The target is a ParE-like toxin domain-containing protein from Acidobacteriota.

Target sequence: MNRLRSFLTPGFRKLYGELPEHVQRQADEKYRLFRENPFHPPLEFQTKGKVWTVAIGRSYRAIARRIDDELHWVWTGSHEAYNSILKRFK

Starting minibinder sequence: NNSAEFEIDVSELLEKLMAQFKEKFLGKADPKIILSVLKQISHAVRYGNLSKKDLEKLLKFMKEFQAMNSDDADIRQSIKDIIALIEEKLAAMQ

Backbone model:
């Protein structure tokens, strides 16, 4: 089956809760768009090394690990933190 | 939250994108609209983990539209690039 299943980890939920409220709303909208079609260009759904990433507005990102057909969202945060975190996933 | 939040049927999504491309291409839509759909198809090939069957179906589809030889140079190039990407993916499966 060519399916893609999405899961939110407890770590992701904690980091999401720490985002500014307006960013949480942006993340909610991006999650809804991803559910409909992950290939929408504004989502910037792509690989970066061993992880998968999406954009949340211009200043925030989310990171997932993929195991077969499962995407496990593990991190979200500012773009600055994202650049640092990506180096750890190489 | 230990269960999947949602599932996406990538094959079904690919079928919808192919239908959108066919409709816009044959209807001579604005090239920017056609290119946006082609970009989504390209992303599905690159990131969608498509099966061999889906890739072969898409390859045949894209070659049929390549043979129609669009007047738009960007559309011609995008189709060529997608075909090359599909062929690369299929070769990796052998």
């Amino acid at each position: 089956m060519n399916r893609l299943r999405s899961f939110l980890t407890p770590g992701f939920r904690k980091l999401y809760g720490e985002l500014p409220e307006h960013v949480q709303r942006q993340a909610d909208e991006k999650y809804r768009l991803f559910r409909e079609n992950p290939f929408h260009p504004p989502l910037e759904f792509q690989t970066k090394g061993k992880v998968w990433t999406v954009a949340i507005g211009r200043s925030y990102r989310a990171i997932a690990r993929r195991i077969d057909d499962e995407l496990h969202w593990v991190w979200t945060g500012s773009h600055e933190a994202y650049n640092s975190i990506l180096k750890r996933f190489k | 939250n230990n269960s999947a939040e949602f599932e996406i049927d990538v094959s079904e999504l690919l079928e919808k994108l192919m239908a959108q491309f066919k409709e816009k291409f044959l209807g001579k839509a604005d090239p920017k609209i056609i290119l946006s759909v082609l970009k989504q198809i390209s992303h599905a090939v690159r990131y969608g983990n498509l099966s061999k069957k889906d890739l072969e179906k898409l390859l045949k589809f894209m070659k049929e539209f390549q043979a129609m030889n669009s007047d738009d140079a960007d559309i011609r190039q995008s189709i060529k690039d997608i075909i090359a990407l599909i062929e690369e993916k299929l070769a990796a499966m052998q």

All structures and binding effects here are model predictions, and experiments might show something different.

## Mutant 1: p.His43Asn

The first swap, p.His43Asn, fell in the binder's second helix, where histidine rested against the target's Phe39. Predicted affinity rose, and this mutant became the template, the best design so far and the basis for subsequent swaps. Asn43 kept the contact and added a hydrogen bond to the backbone of Phe39. Its compact amide probably reached a polar group that the histidine ring had left unused.

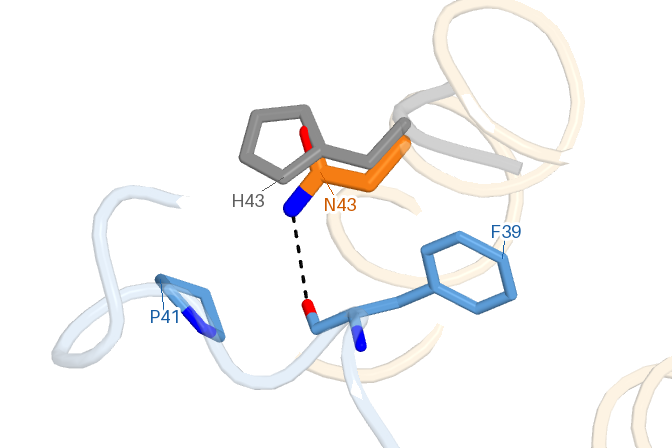
The p.His43Asn swap beside target Phe39 and Pro41, with the old side chain in gray, the new one in orange and target residues in blue. Each close-up shows one of several predicted models, with close polar atoms joined by dashes; the text counts only contacts that most of the models share.

## Mutant 2: p.Phe6Leu, p.Ile8Val and p.Tyr47Asn

This mutant combined p.Phe6Leu and p.Ile8Val in the binder's strand with p.Tyr47Asn in its second helix. Phe6 and Ile8 paired, backbone to backbone, with target Ser6 and Leu4, and between them covered Tyr31, Phe34, Arg35 and Pro38. Tyr47 lay against target Phe45, Gln46 and Trp52, with a backbone hydrogen bond to Arg66.

The result was a large predicted loss, and the template stood. The model could not place the binder reliably. Shrinking three side chains at once may have removed too much nonpolar surface, but no single swap could be blamed.

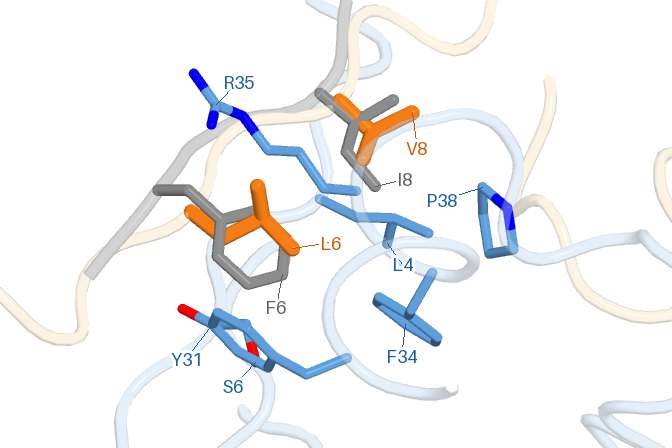
The p.Phe6Leu and p.Ile8Val swaps with target Leu4, Ser6, Tyr31, Phe34, Arg35 and Pro38.

## Mutant 3: p.Leu13Phe

In the binder's first helix, p.Leu13Phe enlarged a leucine that leaned on the target's loop residues Asn37 and Phe39. Computed binding went down sharply, so leucine stayed. No dependable complex emerged to inspect, though the rigid ring may have been too bulky to fit against this loop.

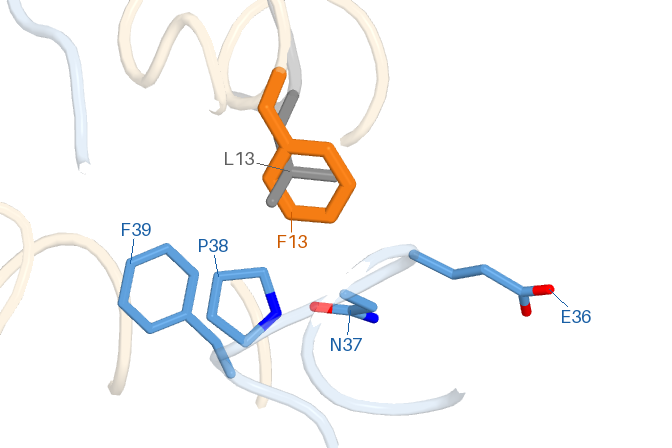
The p.Leu13Phe swap near target Glu36, Asn37, Pro38 and Phe39.

## Mutant 4: p.Val10Tyr

The swap p.Val10Tyr replaced a first-helix valine that shared a backbone hydrogen bond with target Asn2 and also touched Arg3 and Phe39. By the model, this mutant was less likely to bind, and it was dropped. Tyr10 kept those interactions and reached target Leu4. Elsewhere, binder Tyr47 gained target Phe39 while binder Ile8 lost target Arg35. The large ring may have nudged its neighbors, but the contacts did not clearly explain the loss.

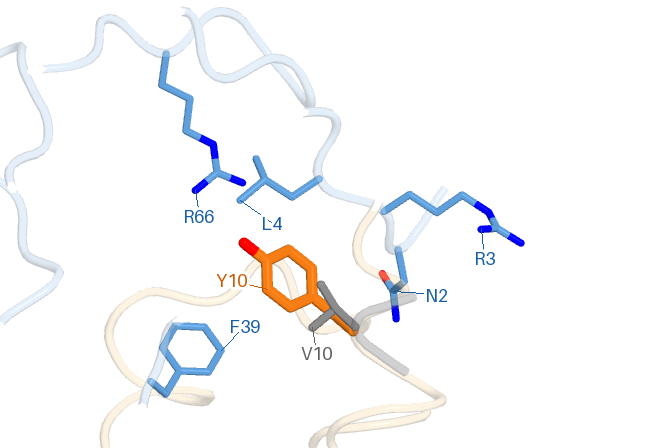
The p.Val10Tyr swap with target Asn2, Arg3, Leu4, Phe39 and Arg66.

## Mutant 5: p.Ala4Glu

Just before the binder's strand, p.Ala4Glu put a negative charge where alanine had touched target Phe7. The swap was predicted to be neutral and was not kept. Glu4 only grazed the target, forming no salt bridge with nearby Arg13. Binder Glu5 lost its hold on target Ser6 and Leu8, while binder Glu7 gained contact with target Arg3. This end of the strand seemed able to loosen at little cost.

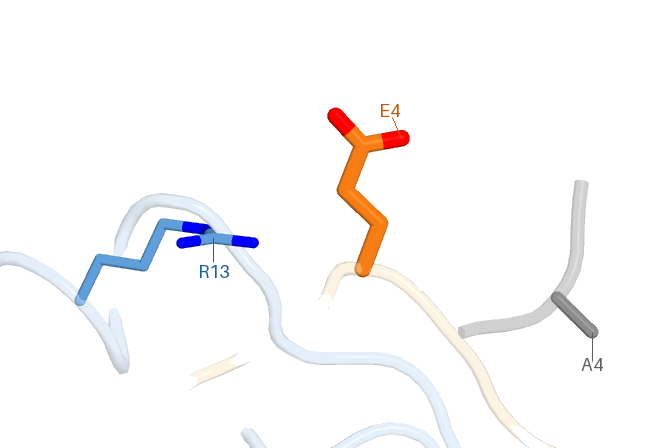
The p.Ala4Glu swap near target Arg13, with the old binder laid onto the new pose.

## Mutant 6: p.Asn49Trp

In the loop after the binder's second helix, p.Asn49Trp replaced a residue that merely brushed target Asn2, Arg66 and Asp68. Predicted affinity held steady, leaving the template unchanged. Trp49 spread across target Leu4, Phe45, Trp52, Arg66, Asp69 and Leu71 and made a backbone hydrogen bond to Asn2. However, binder Tyr47 lost its backbone bond to target Arg66, which may have offset the added packing.

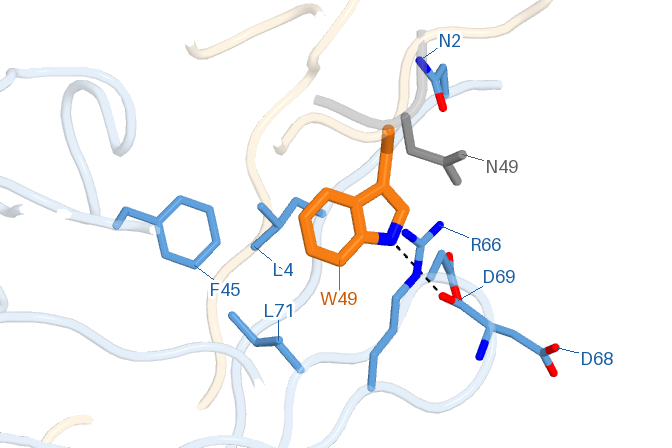
The p.Asn49Trp swap among target Asn2, Leu4, Phe45, Arg66, Asp68, Asp69 and Leu71.

## Mutant 7: p.Ile8Leu

The swap p.Ile8Leu moved the branch point of a strand side chain that sat against target Leu4, Phe34, Arg35 and Pro38. Computed binding stayed about level, and isoleucine remained. The binder's Leu8 preserved the backbone pairing with target Leu4 but packed only against Pro38, while binder Asn49 picked up target Arg66. An aliphatic side chain of the same size apparently sufficed.

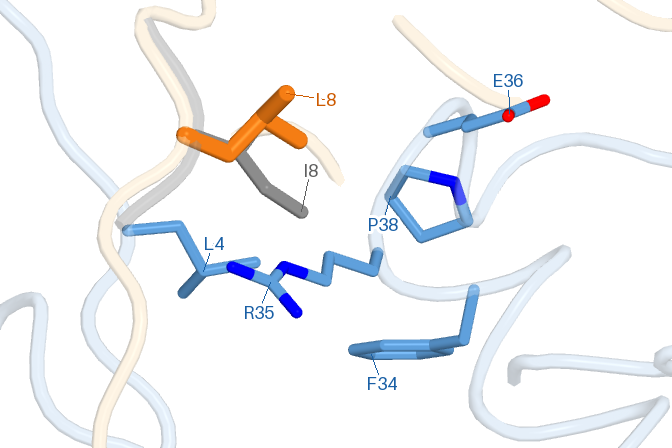
The p.Ile8Leu swap with target Leu4, Phe34, Arg35, Glu36 and Pro38.

## Mutant 8: p.Ser11Asp, p.Gln40Asp and p.Leu50His

Here p.Ser11Asp in the first helix accompanied p.Gln40Asp in the second and p.Leu50His in the following loop. Binder Ser11 and Leu50 had only skimmed target Asn2, whereas Gln40 hydrogen-bonded to target Asn37.

The combination was predicted to be strongly deleterious and was discarded. It yielded no trustworthy bound structure. Aspartate is shorter than glutamine and its charged side chain cannot donate a hydrogen bond, so losing the link to Asn37 was one plausible cause, though the other swaps may have contributed.

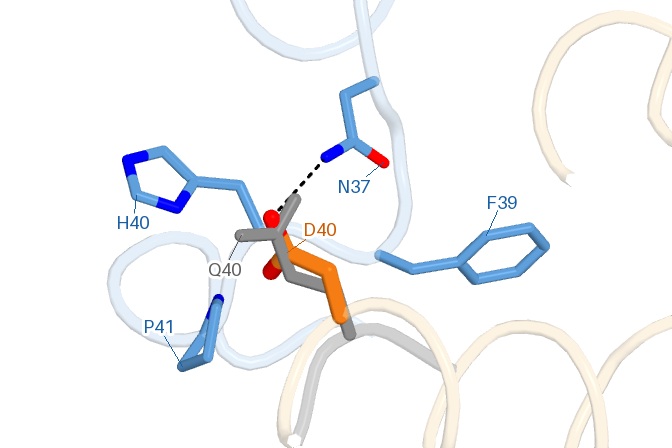
The p.Gln40Asp swap near target Asn37, Phe39, His40 and Pro41.

## Mutant 9: p.Glu5Met

With p.Glu5Met, the strand gave up a glutamate that formed a salt bridge with target Arg13, paired with the backbone of Ser6, and touched Phe7 and Leu8. The model found the mutant about as likely to bind, and the template was retained. Met5 contacted only target Phe7. Binder Ala4 left Phe7 but formed a backbone hydrogen bond with target Leu8, and binder Glu7 met target Arg3, perhaps compensating for the lost interactions.

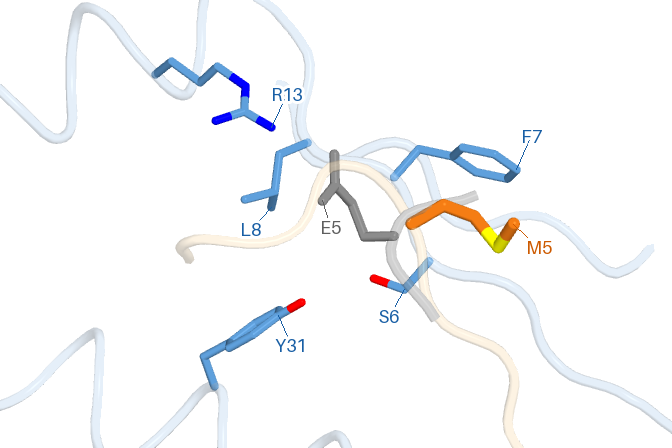
The p.Glu5Met swap with target Ser6, Phe7, Leu8, Arg13 and Tyr31.

## Mutant 10: p.Asn49Asp

The swap p.Asn49Asp added a charge to the binder loop residue lying loosely beside target Asn2, Arg66 and Asp68. There was no appreciable predicted gain or loss, so asparagine stayed. Asp49 formed a salt bridge with Arg66 and a backbone hydrogen bond to Asn2. As with tryptophan here, binder Tyr47 lost its bond to Arg66, suggesting that one interaction had been traded for another.

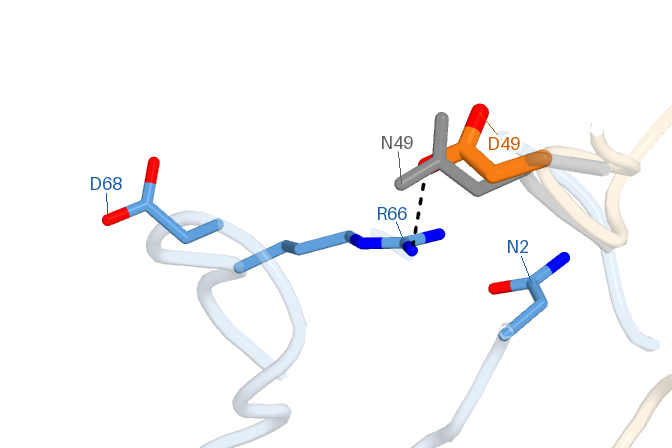
The p.Asn49Asp swap beside target Asn2, Arg66 and Asp68.

## Mutant 11: p.Leu13Lys

In p.Leu13Lys, a long, positively charged side chain replaced the first-helix leucine facing target Asn37 and Phe39. Predicted affinity fell, and the swap was rejected. The binder's placement was too uncertain to read contacts from. Partly burying a charge may have been costly, and together with the phenylalanine result, this suggested a site suited to a moderately sized nonpolar residue.

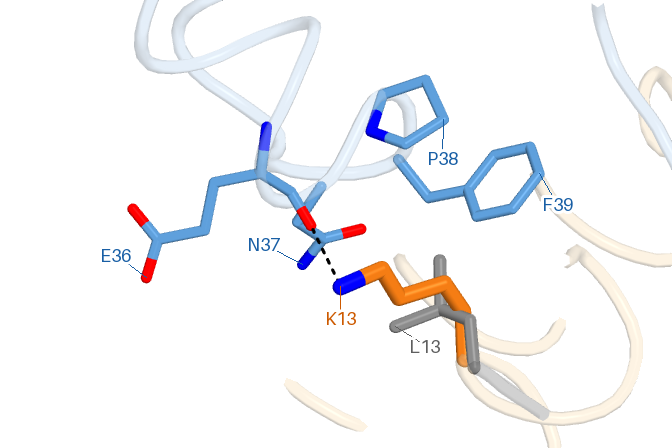
The p.Leu13Lys swap near target Glu36, Asn37, Pro38 and Phe39.

## Mutant 12: p.Asp54Ser

In the binder's third helix, p.Asp54Ser removed a charge that scarcely reached target Asn2. Computed binding was essentially unchanged, and the template stood. Ser54 made no consistent contact with the target, so the position probably lay too far out to matter much.

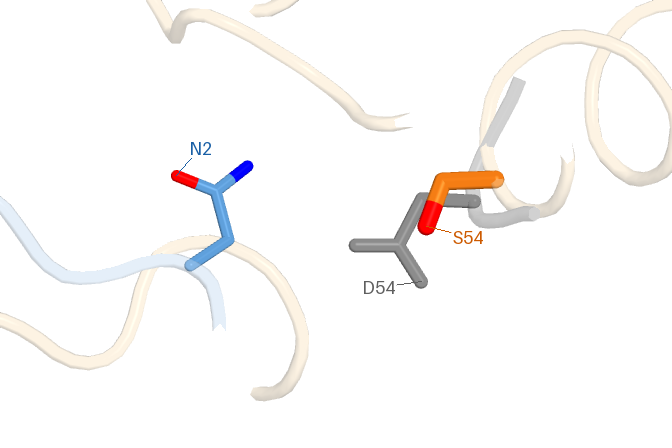
The p.Asp54Ser swap with target Asn2.

## Mutant 13: p.Gly48Leu

Immediately after the second helix, p.Gly48Leu added a side chain where glycine had made only glancing contact with target Phe39 and Arg66. This brought a large predicted gain, and the mutant became the template.

Leu48 settled against Phe39. Binder Tyr47 also reached that ring, binder Asn49 hydrogen-bonded to target Asp69, and binder Glu7 met target Arg3. Packing by binder Glu5, Leu13 and Lys39 against target Ser6, Phe39 and Pro41, respectively, was lost. The likeliest explanation was that leucine covered hydrophobic surface that glycine could not, perhaps steadying the binder's loop as well.

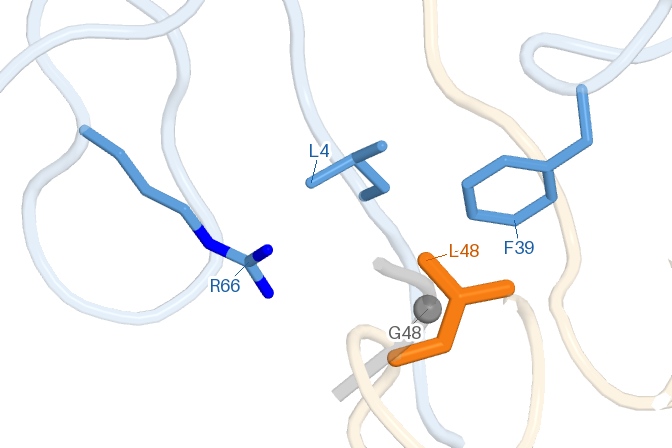
The p.Gly48Leu swap with target Leu4, Phe39 and Arg66.

## Mutant 14: p.Ala4Pro, p.Phe6Gly and p.Val10Asn

The swaps p.Ala4Pro, p.Phe6Gly and p.Val10Asn altered the binder's strand and its flanks. In this template, Ala4 had no stable target contact. Phe6 paired with target Ser6 and lay against Tyr31, Phe34 and Arg35, while Val10 bonded to the backbone of target Asn2 and touched Arg3. Computed binding went up, and all three swaps entered the template.

Pro4 rested on target Arg5 and Phe7. Gly6 gave up the ring's packing but kept the pairing and made a backbone hydrogen bond to target Tyr31, and Asn10 preserved valine's contacts. Binder Asp9 gained a salt bridge with target Arg3, and binder Leu48 reached target Leu4. Proline may have stiffened the approach to the strand while glycine let it sit closer, but their contributions and asparagine's could not be separated.

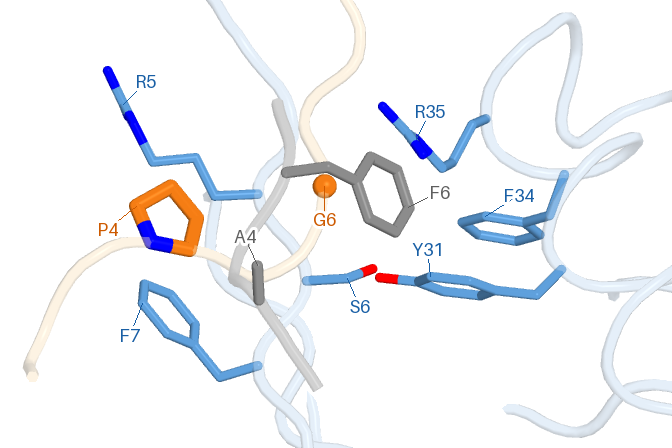
The p.Phe6Gly and p.Ala4Pro swaps with target Arg5, Ser6, Phe7, Tyr31, Phe34 and Arg35.

## Mutant 15: p.Leu50Phe

The swap p.Leu50Phe enlarged a binder loop residue in faint contact with target Asn2. It was predicted to be neutral and was not carried forward. Phe50 remained just as peripheral, and neighboring Asn49 exchanged its backbone hydrogen bond to target Asn2 for simple packing. The ring apparently found little to cover.

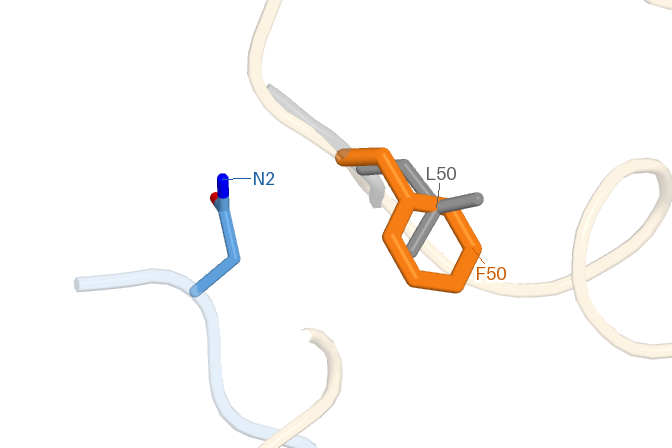
The p.Leu50Phe swap beside target Asn2.

## Mutant 16: p.Ile8Tyr

With p.Ile8Tyr, an aromatic ring replaced the strand isoleucine that paired with target Leu4 and touched Phe34, Arg35 and Pro38. Predicted affinity fell steeply, and the template kept isoleucine. Tyr8 touched only Leu4 and Pro38 and lost the backbone pairing. Binder Pro4 also let go of target Arg5, and binder Glu5 of target Leu8 and Arg13, as though the ring had pushed the strand out of place.

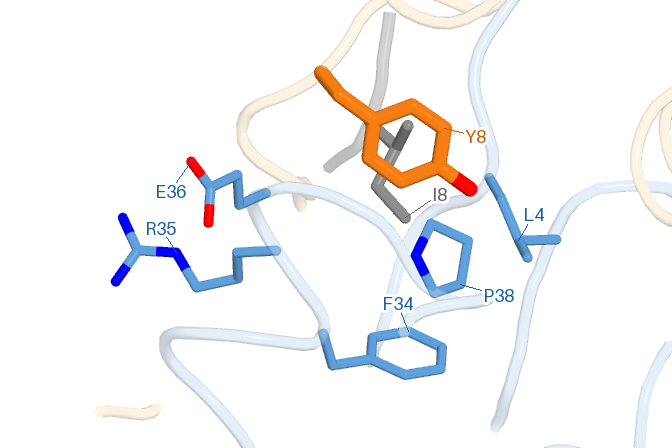
The p.Ile8Tyr swap with target Leu4, Phe34, Arg35, Glu36 and Pro38.

## Mutant 17: p.Gln40Met

In the second helix, p.Gln40Met replaced a glutamine that hydrogen-bonded to target Asn37 and leaned on Phe39. The mutant was less likely to bind, by the model, and was set aside. Met40 kept the Phe39 contact but not the hydrogen bond. Because the two side chains are similar in length, the loss pointed to a role for the amide.

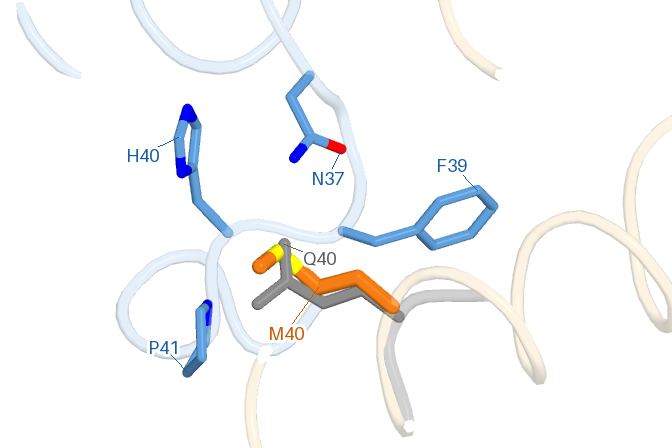
The p.Gln40Met swap near target Asn37, Phe39, His40 and Pro41.

## Mutant 18: p.Ile8Phe

The swap p.Ile8Phe placed a ring without a hydroxyl where isoleucine met target Leu4, Phe34, Arg35 and Pro38. A large predicted loss followed, leaving the template as it was. Phe8 retained the backbone pairing but lost Phe34 and Arg35, and binder Asp9 no longer packed against target Arg3. Leucine had shed the Phe34 and Arg35 contacts harmlessly in an earlier template, so aromatic bulk seemed the likelier problem.

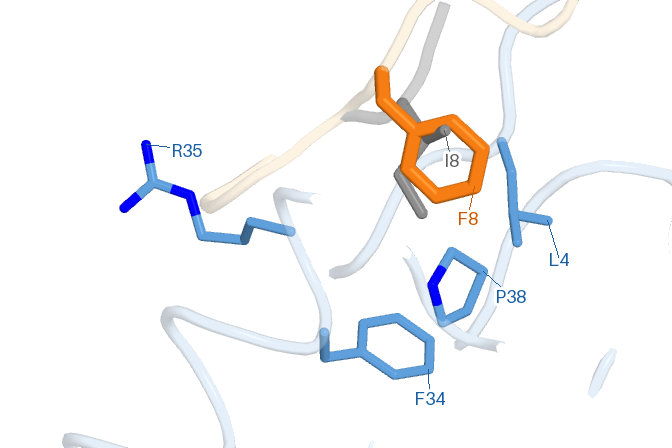
The p.Ile8Phe swap with target Leu4, Phe34, Arg35 and Pro38.

## Mutant 19: p.Leu48Phe

In the binder's loop, p.Leu48Phe enlarged the leucine lying against target Leu4 and Phe39. Computed binding went far down, and leucine was retained. Phe48 kept both contacts and added target Pro38, while binder Glu7 lost its salt bridge with target Arg5. The ring may have shifted the strand, although these modest changes did not fully account for so large a drop.

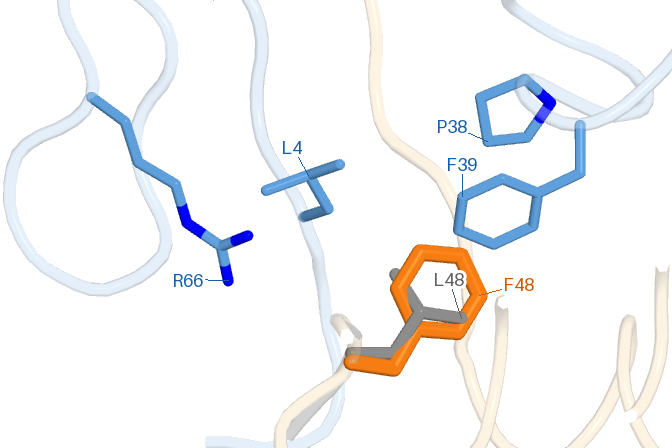
The p.Leu48Phe swap with target Leu4, Pro38, Phe39 and Arg66.

## The resulting design

The best design was mutant 14, carrying p.Ala4Pro, p.Phe6Gly, p.Val10Asn, p.His43Asn and p.Gly48Leu. It showed a large predicted gain over the start, and its interface was modelled with confidence.

Final sequence: NNSPEGEIDNSELLEKLMAQFKEKFLGKADPKIILSVLKQISNAVRYLNLSKKDLEKLLKFMKEFQAMNSDDADIRQSIKDIIALIEEKLAAMQ

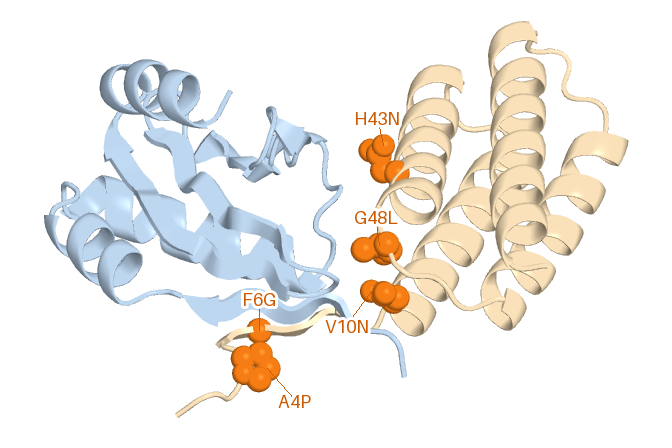
The whole final complex, with the target in pale blue, the binder in pale orange and side chains that differ from the start as orange spheres.

## What the target wanted from a binder

The predictions favored a binder whose backbone paired with target Asn2, Leu4 and Ser6, with acidic Glu7 and Asp9 facing the target's arginines along that stretch. Binder position 8 called for isoleucine or leucine. Pro4, Gly6 and Asn10 were favored as a set.

Around the target's loop from Asn37 to Phe39, the model preferred leucine at binder positions 13 and 48, with Leu48 giving the clearest predicted gain. It also favored amides nearby: Gln40 to bond with target Asn37, and Asn43 against target Phe39, although the latter's hydrogen bond was absent from the final model. Binder Tyr47 linked target Phe39, Trp52 and Arg66, but was never changed alone.

The predictions argued against aromatic rings at binder positions 8, 10, 13 and 48, lysine at 13, and loss of the amide at 40. Single swaps at 4, 5, 49, 50 and 54 made little difference, even when they added a salt bridge or broad packing. Overall, the model favored medium-sized aliphatic side chains around target Leu4, Pro38 and Phe39, with well-placed hydrogen bonds alongside.